Student: The target is a PAAR domain-containing protein from Burkholderia contaminans.

Target sequence: MQDIVCEGDMTDHGGVVMQGFANSDLNGRKIAGLGHLVSCPKCKGVFPIAEGSPSYDIDGVPVALHNMKTSCGASLIAGGSHGSVG

Starting nanobody: EVQLVESGGGLVQPGGSLRLSCAASGRTSGVVTAGWYRQAPGKGRELVAGITVRDDSTGYADSVKGRFTISRDNAKNTLYLQMNSLRPEDTAVYYCAFFSAVRGSGSYELEDYWGQGTLVTVSS

This is the structural model for those sequences.
Amino acid sequence: MQDIVCEGDMTDHGGVVMQGFANSDLNGRKIAGLGHLVSCPKCKGVFPIAEGSPSYDIDGVPVALHNMKTSCGASLIAGGSHGSVG
Amino acid sequence: EVQLVESGGGLVQPGGSLRLSCAASGRTSGVVTAGWYRQAPGKGRELVAGITVRDDSTGYADSVKGRFTISRDNAKNTLYLQMNSLRPEDTAVYYCAFFSAVRGSGSYELEDYWGQGTLVTVSS
């Protein structure tokens, strides 16, 4: 599974990706990458995306993919907030 | 390796302002994001504000939105935090942090670099 995570996508901690690349959209949603910020109600704070794709980057910043982790240990869920297929 | 030095902390009255600076030196080419964190006595270190290096996109903790502004000067490798309308609960040691992308076993990961911290005390 290689689904790209975007701003607005959720985590398995109930968090929300707050940030994405300013000029790189996927269907009108900013693509998220390593270091972008994610809110987390379970861990009560804001935490960066701590993993990124080994193969795909935007301007040298690895893109965040489904199931990658934030620094608080939450798993990113690609497409969940955008009405994904499935 | 990235070396970070904070400055600008001090004692200020409630409602006052301070501007923190973080000078970065060394190999900054791999840095993907930077931010300000703080640690109050008896508390854990928490993110205050973050900024992405490539496009200057910002994010803030709810407790500081509208009062604090993160910015950077690319030419000087300097990160700033403008703190306005300061409150006693903002009292903490403030740390700047830079995060580089490094290749892990199956993905890129963050490698973090931290300054020594600068104390901000907000007290009447």
């Amino acid at each position: 599974m290689q689904d790209i995570v975007c701003e607005g996508d959720m985590t398995d901690h109930g968090g929300v990706v707050m940030q994405g690349f300013a000029n790189s959209d996927l269907n009108g949603r900013k693509i998220a990458g390593l270091g972008h910020l994610v809110s987390c109600p379970k861990c009560k704070g804001v935490f960066p995306i701590a993993e990124g794709s080994p193969s795909y980057d935007i301007d040298g910043v690895p893109v965040a993919l489904h199931n990658m982790k934030t620094s608080c240990g939450a798993s990113l869920i690609a497409g969940g907030s955008h009405g994904s297929v499935g | 390796e990235v070396q970070l030095v904070e400055s600008g902390g001090g004692l200020v009255q409630p409602g006052g302002s301070l501007r923190l600076s973080c000078a970065a030196s060394g190999r900054t080419s791999g840095v993907v994001t930077a931010g300000w964190y703080r640690q109050a006595p008896g508390k854990g270190r928490e993110l205050v504000a973050g900024i992405t290096v490539r496009d200057d996109s910002t994010g803030y903790a709810d407790s500081v939105k509208g009062r604090f502004t993160i910015s950077r000067d690319n030419a000087k490798n300097t990160l700033y935090l403008q703190m306005n309308s300061l409150r006693p609960e903002d009292t903490a040691v403030y740390y700047c942090a830079f995060f580089s992308a490094v290749r892990g076993s199956g993905s890129y990961e963050l490698e973090d670099y931290w300054g020594q911290g600068t104390l901000v005390t907000v007290s009447s």

Tutor: Every structure and change in binding here is predicted, not measured.

Student: Numbering sequentially along each chain, what do the binder mutations Thr58Pro and Gly59Asp do?

Tutor: Both original CDR2 residues graze the target's Gln19, and Gly59 also its Leu37. The candidate ranks far worse than the start, with no reliable binding mode. Proline may distort the backbone, or aspartate may crowd the interface.

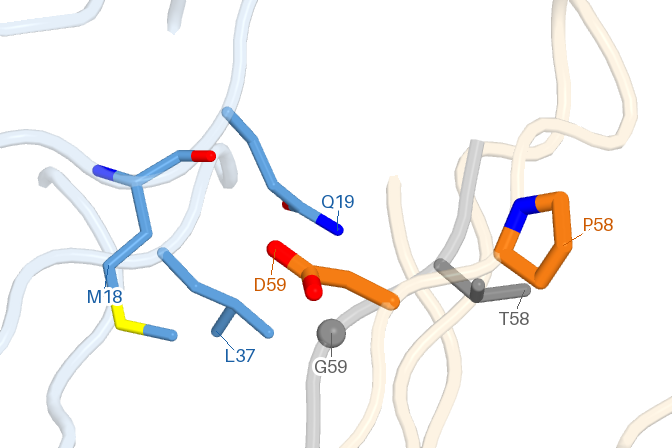
Thr58Pro and Gly59Asp near Gln19 and Leu37, with old side chains gray, new ones orange and target residues blue. These views use one predicted model apiece and draw its polar contacts as dashes; the discussion ignores those that don't recur across predictions.

Student: What about Arg103Tyr with Leu110Val, in CDR3?

Tutor: Arg103 brushes the target's Pro54, while Leu110 nestles against its Leu34, Gly35, Pro48 and Ala50. Predicted binding is far worse, and the complex is uncertain. Valine may be too short for that nonpolar patch.

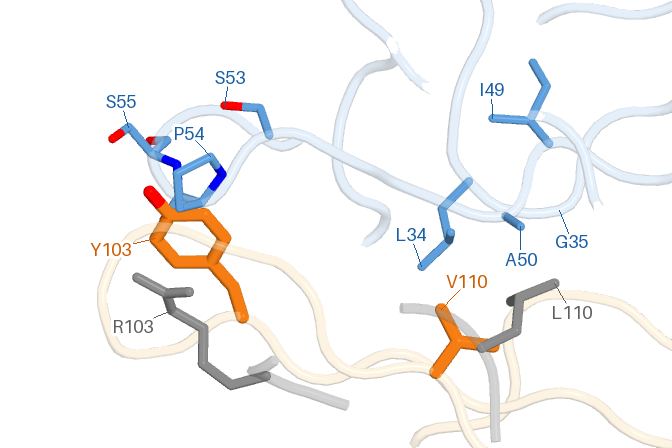
Arg103Tyr and Leu110Val, overlaid on the earlier pose, near target Leu34, Ala50 and Pro54.

Student: And Arg54Lys with Leu110Gln?

Tutor: Leu110 fills that patch, and CDR2's Arg54 lies against target Asp59, hydrogen-bonding to its backbone. This ranks far worse, without a dependable pose. Lysine keeps the charge but changes the bonding geometry, and glutamine brings polarity to a greasy surface.

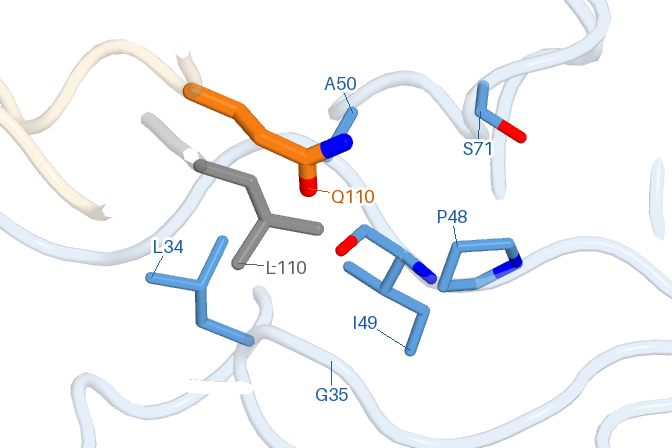
Leu110Gln beside target Leu34, Pro48 and Ala50.

Student: How do Ser105Pro and Ser107Tyr fare?

Tutor: In CDR3, Ser105 has no lasting contact and Ser107 hydrogen-bonds to target Glu51. The candidate ranks better and becomes the running best. Tyr107 trades that bond for packing against Glu51 and target Met68. The broader contact plausibly helps, though Pro105, still making no steady contact, could stiffen the loop.

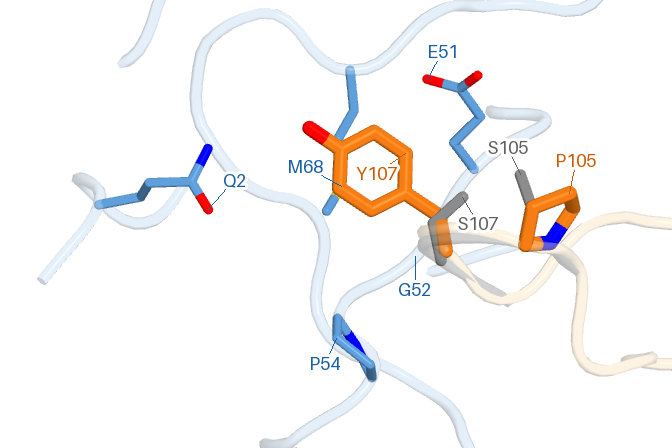
Ser105Pro and Ser107Tyr near target Glu51, Pro54 and Met68.

Student: Building on that, Thr33Lys and Gly106Trp?

Tutor: CDR1's Thr33 rests on target Gly35, and CDR3's Gly106 skims target Pro54. The pair is predicted to bind far worse. Lys33 additionally reaches target Leu37 and Pro48, while Trp106 still only skims Pro54. A charge among nonpolar residues may be costly.

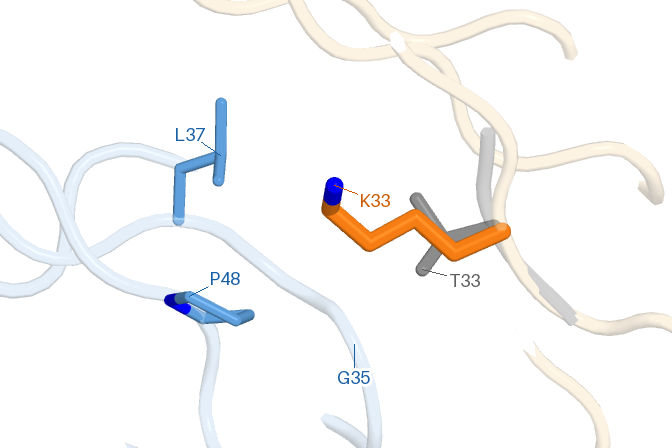
Thr33Lys beside target Gly35, Leu37 and Pro48.

Student: What of Phe99Leu with Gly106Tyr?

Tutor: Phe99, in CDR3, has no steady partner, and Gly106 only that faint Pro54 contact. This ranks better, so both mutations join the running best. Leu99 meets target Pro48, and binder Thr33 gains a hydrogen bond to target Gly35's backbone. Tyr106 remains peripheral, suggesting a snugger fit around Leu99, though neither mutation is tested alone.

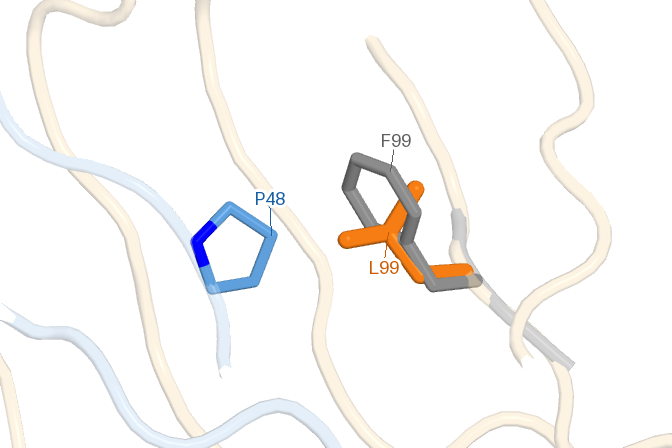
Phe99Leu beside target Pro48.

Student: Arg54Ser and Ala101Trp?

Tutor: Arg54 now touches target Val61 as well as bonding to Asp59, and CDR3's Ala101 grazes target Leu34. The ranking is far worse. Ser54 loses the bond and most packing. Trp101 contacts target Leu34 and Pro62, but binder Glu109 ends up near target Glu51. Lost anchoring and charge repulsion may outweigh new hydrogen bonds elsewhere.

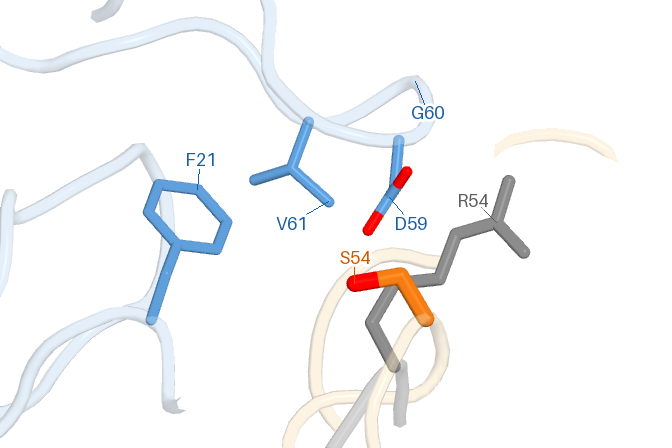
Arg54Ser near target Phe21, Asp59 and Val61.

Student: Suppose Thr58His accompanies Leu110Gln?

Tutor: Thr58 lightly touches target Gln19, and Leu110 covers its nonpolar patch. The candidate ranks far worse, with no trustworthy placement. Glutamine has now fared badly alongside different mutations, which casts suspicion on it.

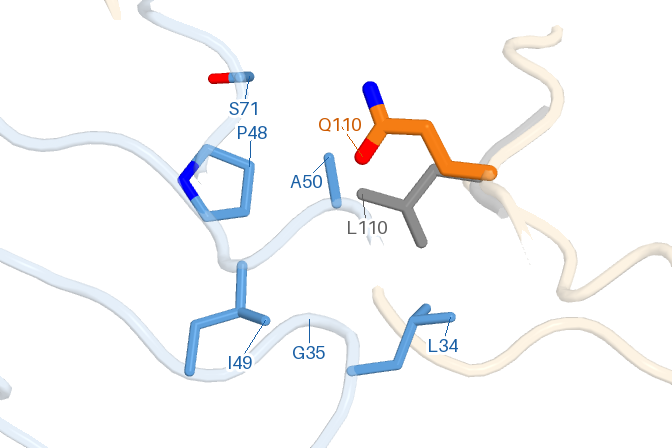
Leu110Gln near target Leu34, Gly35 and Ala50.

Student: And Tyr107Ile with Leu110Tyr?

Tutor: Tyr107 lies against target Glu51 and Met68, Leu110 against Leu34 and its neighbours. Binding is predicted to be far worse, and the pose is unresolved. Tyrosine may be too bulky for leucine's place, although the ring at 107 is also lost.

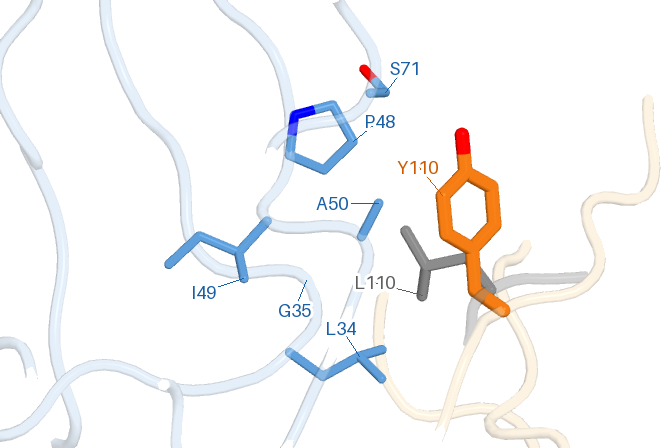
Leu110Tyr beside target Leu34, Pro48 and Ala50.

Student: What happens with Gly50Arg and Ala101Met?

Tutor: CDR2's Gly50 just reaches target Gln19 and Leu37, and Ala101 target Leu34. This ranks far worse and yields no convincing complex. Lightly contacting small residues may simply have little room to grow.

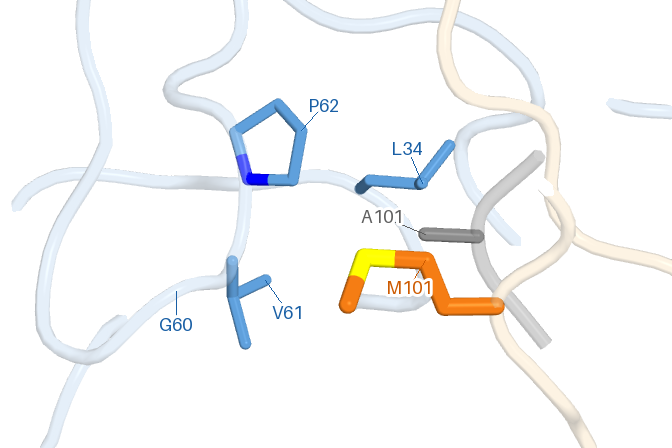
Ala101Met near target Leu34, Val61 and Pro62.

Student: Thr33Phe with Tyr107Thr?

Tutor: Thr33 bonds to target Gly35's backbone, and Tyr107 spans target Glu51 and Met68. The candidate ranks worse. Thr107 keeps both partners and hydrogen-bonds to Glu51. Phe33 reaches target Leu37 but cannot supply the Gly35 bond, a plausible cost.

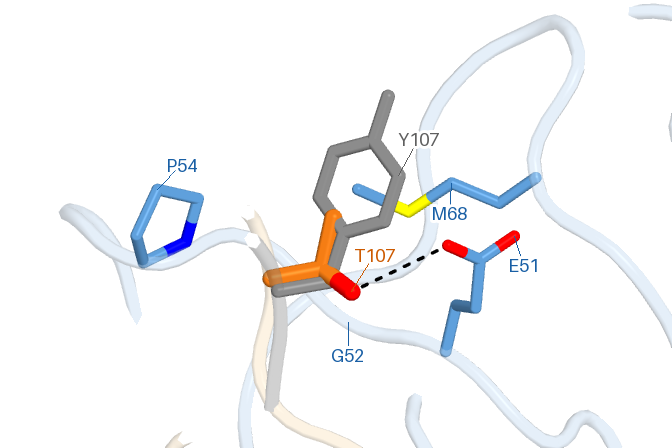
Tyr107Thr beside target Glu51 and Met68.

Student: How about Val32Ile and Tyr107Pro?

Tutor: CDR1's Val32 sits against target Leu34 and Val61, and Tyr107 against Glu51 and Met68. The prediction is for far worse binding, with no settled orientation. Proline may bend CDR3 unfavorably, or isoleucine may overfill valine's space.

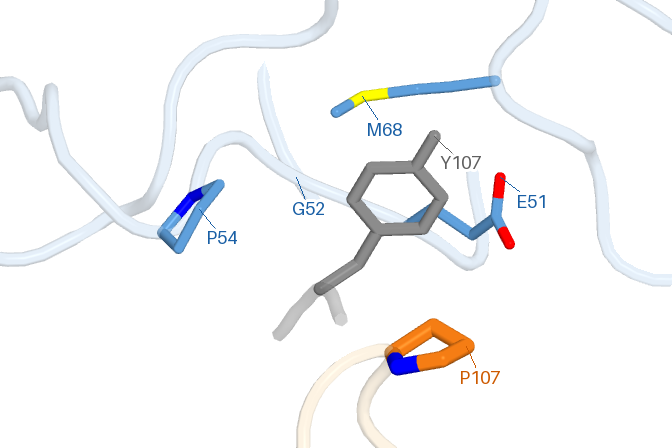
Tyr107Pro near target Glu51 and Met68.

Student: And Thr33Gln with Tyr107Lys?

Tutor: Again, the starting contacts are with target Gly35, and with Glu51 and Met68. This ranks about the same, so the running best stays. Gln33 preserves the backbone bond and adds one to target Gln19. Lys107 forms a salt bridge with Glu51 but loses Met68. Gains and losses may cancel.

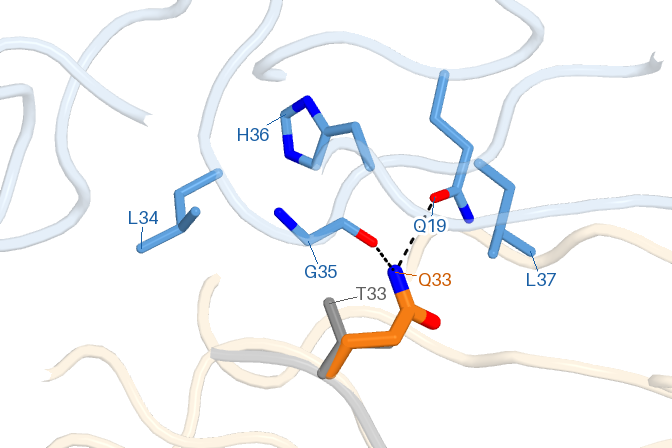
Thr33Gln beside target Gln19, Gly35 and Leu37.

Student: What about Tyr107Arg and Leu110Arg?

Tutor: Tyr107 covers target Glu51 and Met68, and Leu110 the patch around Pro48. The pair ranks far worse, with no credible docking. Since a positive charge at 107 seems tolerable, arginine in the nonpolar patch is the likelier cause.

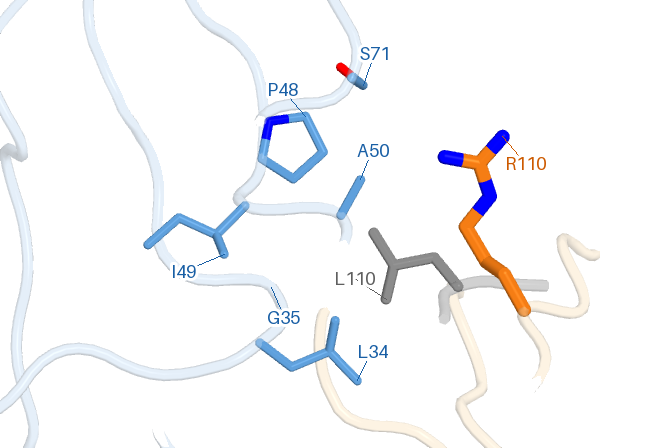
Leu110Arg, overlaid on the earlier pose, near target Leu34, Pro48 and Ala50.

Student: Val32Asn and Ala101Leu?

Tutor: Val32 contacts target Leu34 and Val61, and Ala101 brushes Leu34. Predicted binding is far worse, and the arrangement is uncertain. Asparagine is polar for that surface, and leucine may crowd it, as other enlargements at 101 also accompany losses.

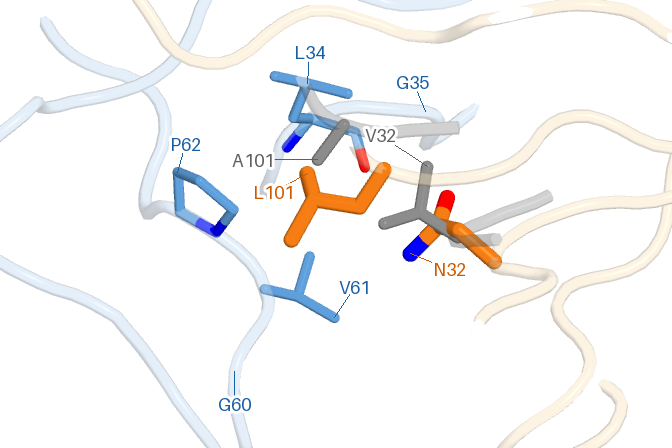
Val32Asn and Ala101Leu near target Leu34, Val61 and Pro62.

Student: What does Ser57Glu do with Tyr107Pro?

Tutor: CDR2's Ser57 bonds through its backbone to target Gln19, and Tyr107 touches target Glu51 and Met68. This ranks far worse. Glu57 keeps its bond and adds a salt bridge to target Lys30. However, Pro107 loses Met68 and binder Glu109 approaches Glu51, suggesting an unfavorably reshaped CDR3.

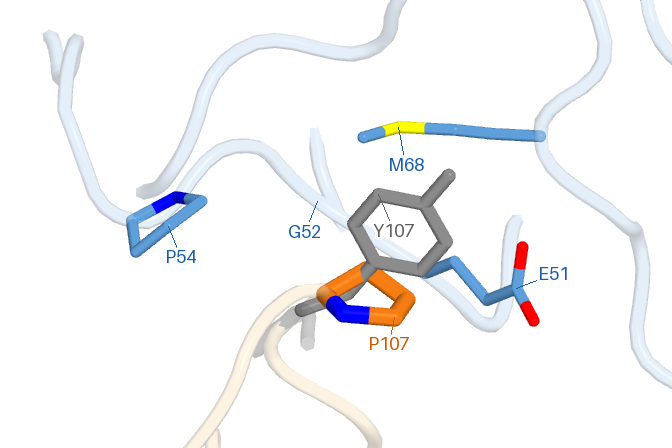
Tyr107Pro beside target Glu51, Pro54 and Met68.

Student: Asp55Val with Thr58Tyr?

Tutor: CDR2's Asp55 rests on target Ala22 and hydrogen-bonds to its backbone, while Thr58 skims target Gln19. The candidate is predicted to bind far worse. Val55 touches target Phe21 instead, and Tyr58 adds nothing. Losing the Ala22 bond probably matters.

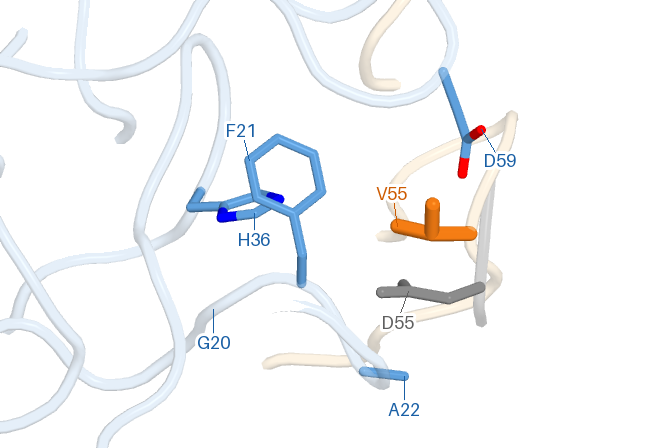
Asp55Val near target Phe21 and Ala22.

Student: And Ser57Leu with Leu99Ile?

Tutor: Ser57 holds target Gln19 through its backbone, and Leu99 meets target Pro48. The ranking is far worse, with no reliable pose. Leucine may suit that polar neighbour poorly, or isoleucine's branching may spoil the fit at 99.

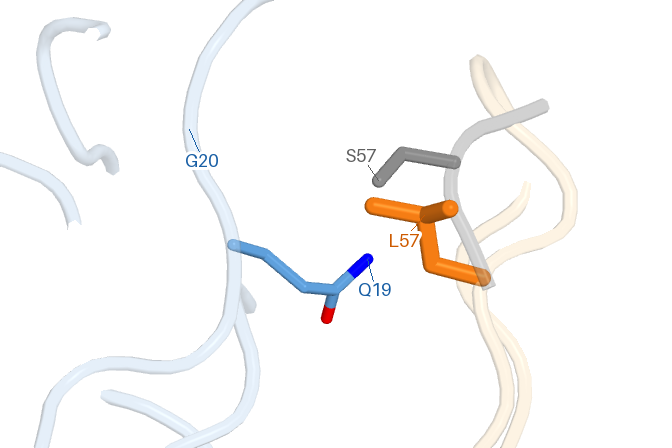
Ser57Leu beside target Gln19 and Gly20.

Student: What about Ser57Asp and Asp112Val?

Tutor: Ser57 has that Gln19 bond, and CDR3's Asp112 has no steady partner. This ranks better and becomes the running best. Asp57 keeps the bond and also presses against Gln19. Binder Arg54 gains a hydrogen bond to target Ala22's backbone, although binder Thr52 loses target His36. CDR2 may be better seated, but Val112, still without steady contact, could contribute indirectly.

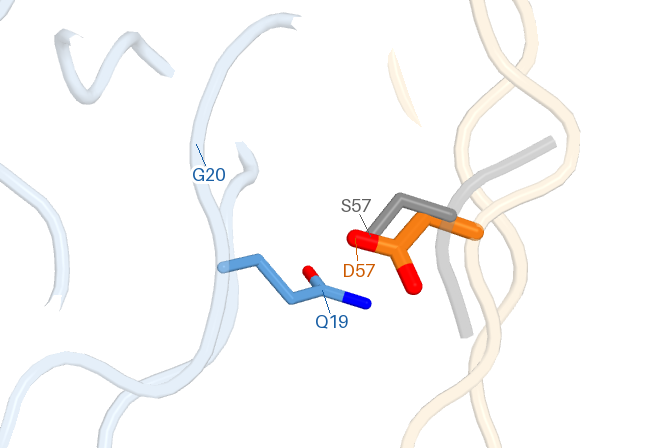
Ser57Asp beside target Gln19 and Gly20.

Student: Which design is best overall?

Tutor: That one, carrying Ser57Asp, Phe99Leu, Ser105Pro, Gly106Tyr, Ser107Tyr and Asp112Val. It ranks far better than the start, with a confidently predicted interface.

Final nanobody: EVQLVESGGGLVQPGGSLRLSCAASGRTSGVVTAGWYRQAPGKGRELVAGITVRDDDTGYADSVKGRFTISRDNAKNTLYLQMNSLRPEDTAVYYCAFLSAVRGPYYYELEVYWGQGTLVTVSS

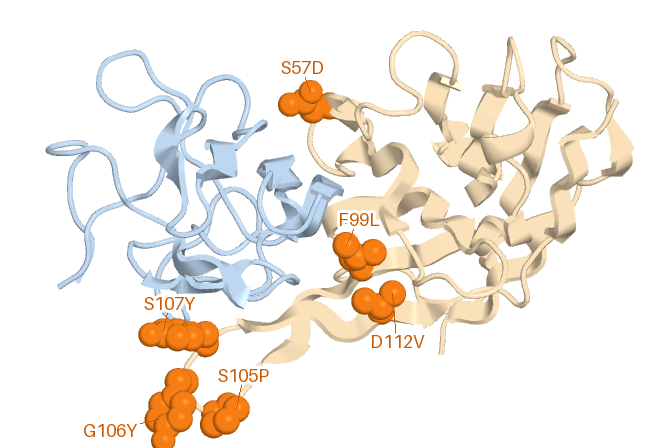
The final complex, with the target pale blue, the binder pale orange and side chains differing from the start as orange spheres.

Student: So what does this target want from a binder?

Tutor: The predictions favor moderately sized nonpolar side chains on its nonpolar surface: Leu110 against target Leu34, Pro48 and Ala50, Leu99 against Pro48, Val32 against Val61, and framework Leu47 against Leu37 and Val46. Binder Tyr107 covers target Glu51 and Met68, while Tyr108 meets Pro54 and Pro62 and pairs its backbone with Gly52.

They also favor hydrogen bonds to the target's backbone, from Thr33 to Gly35 and from Arg54 and Asp55 to Ala22. Binder Arg54 additionally forms a salt bridge with target Asp59, and Asp57 holds target Gln19.

Because mutations come in pairs, individual blame is tentative. Still, the predictions argue against replacing Leu110, enlarging Ala101, putting proline at 107, giving up those backbone bonds, or pushing Glu109 toward the target's Glu51.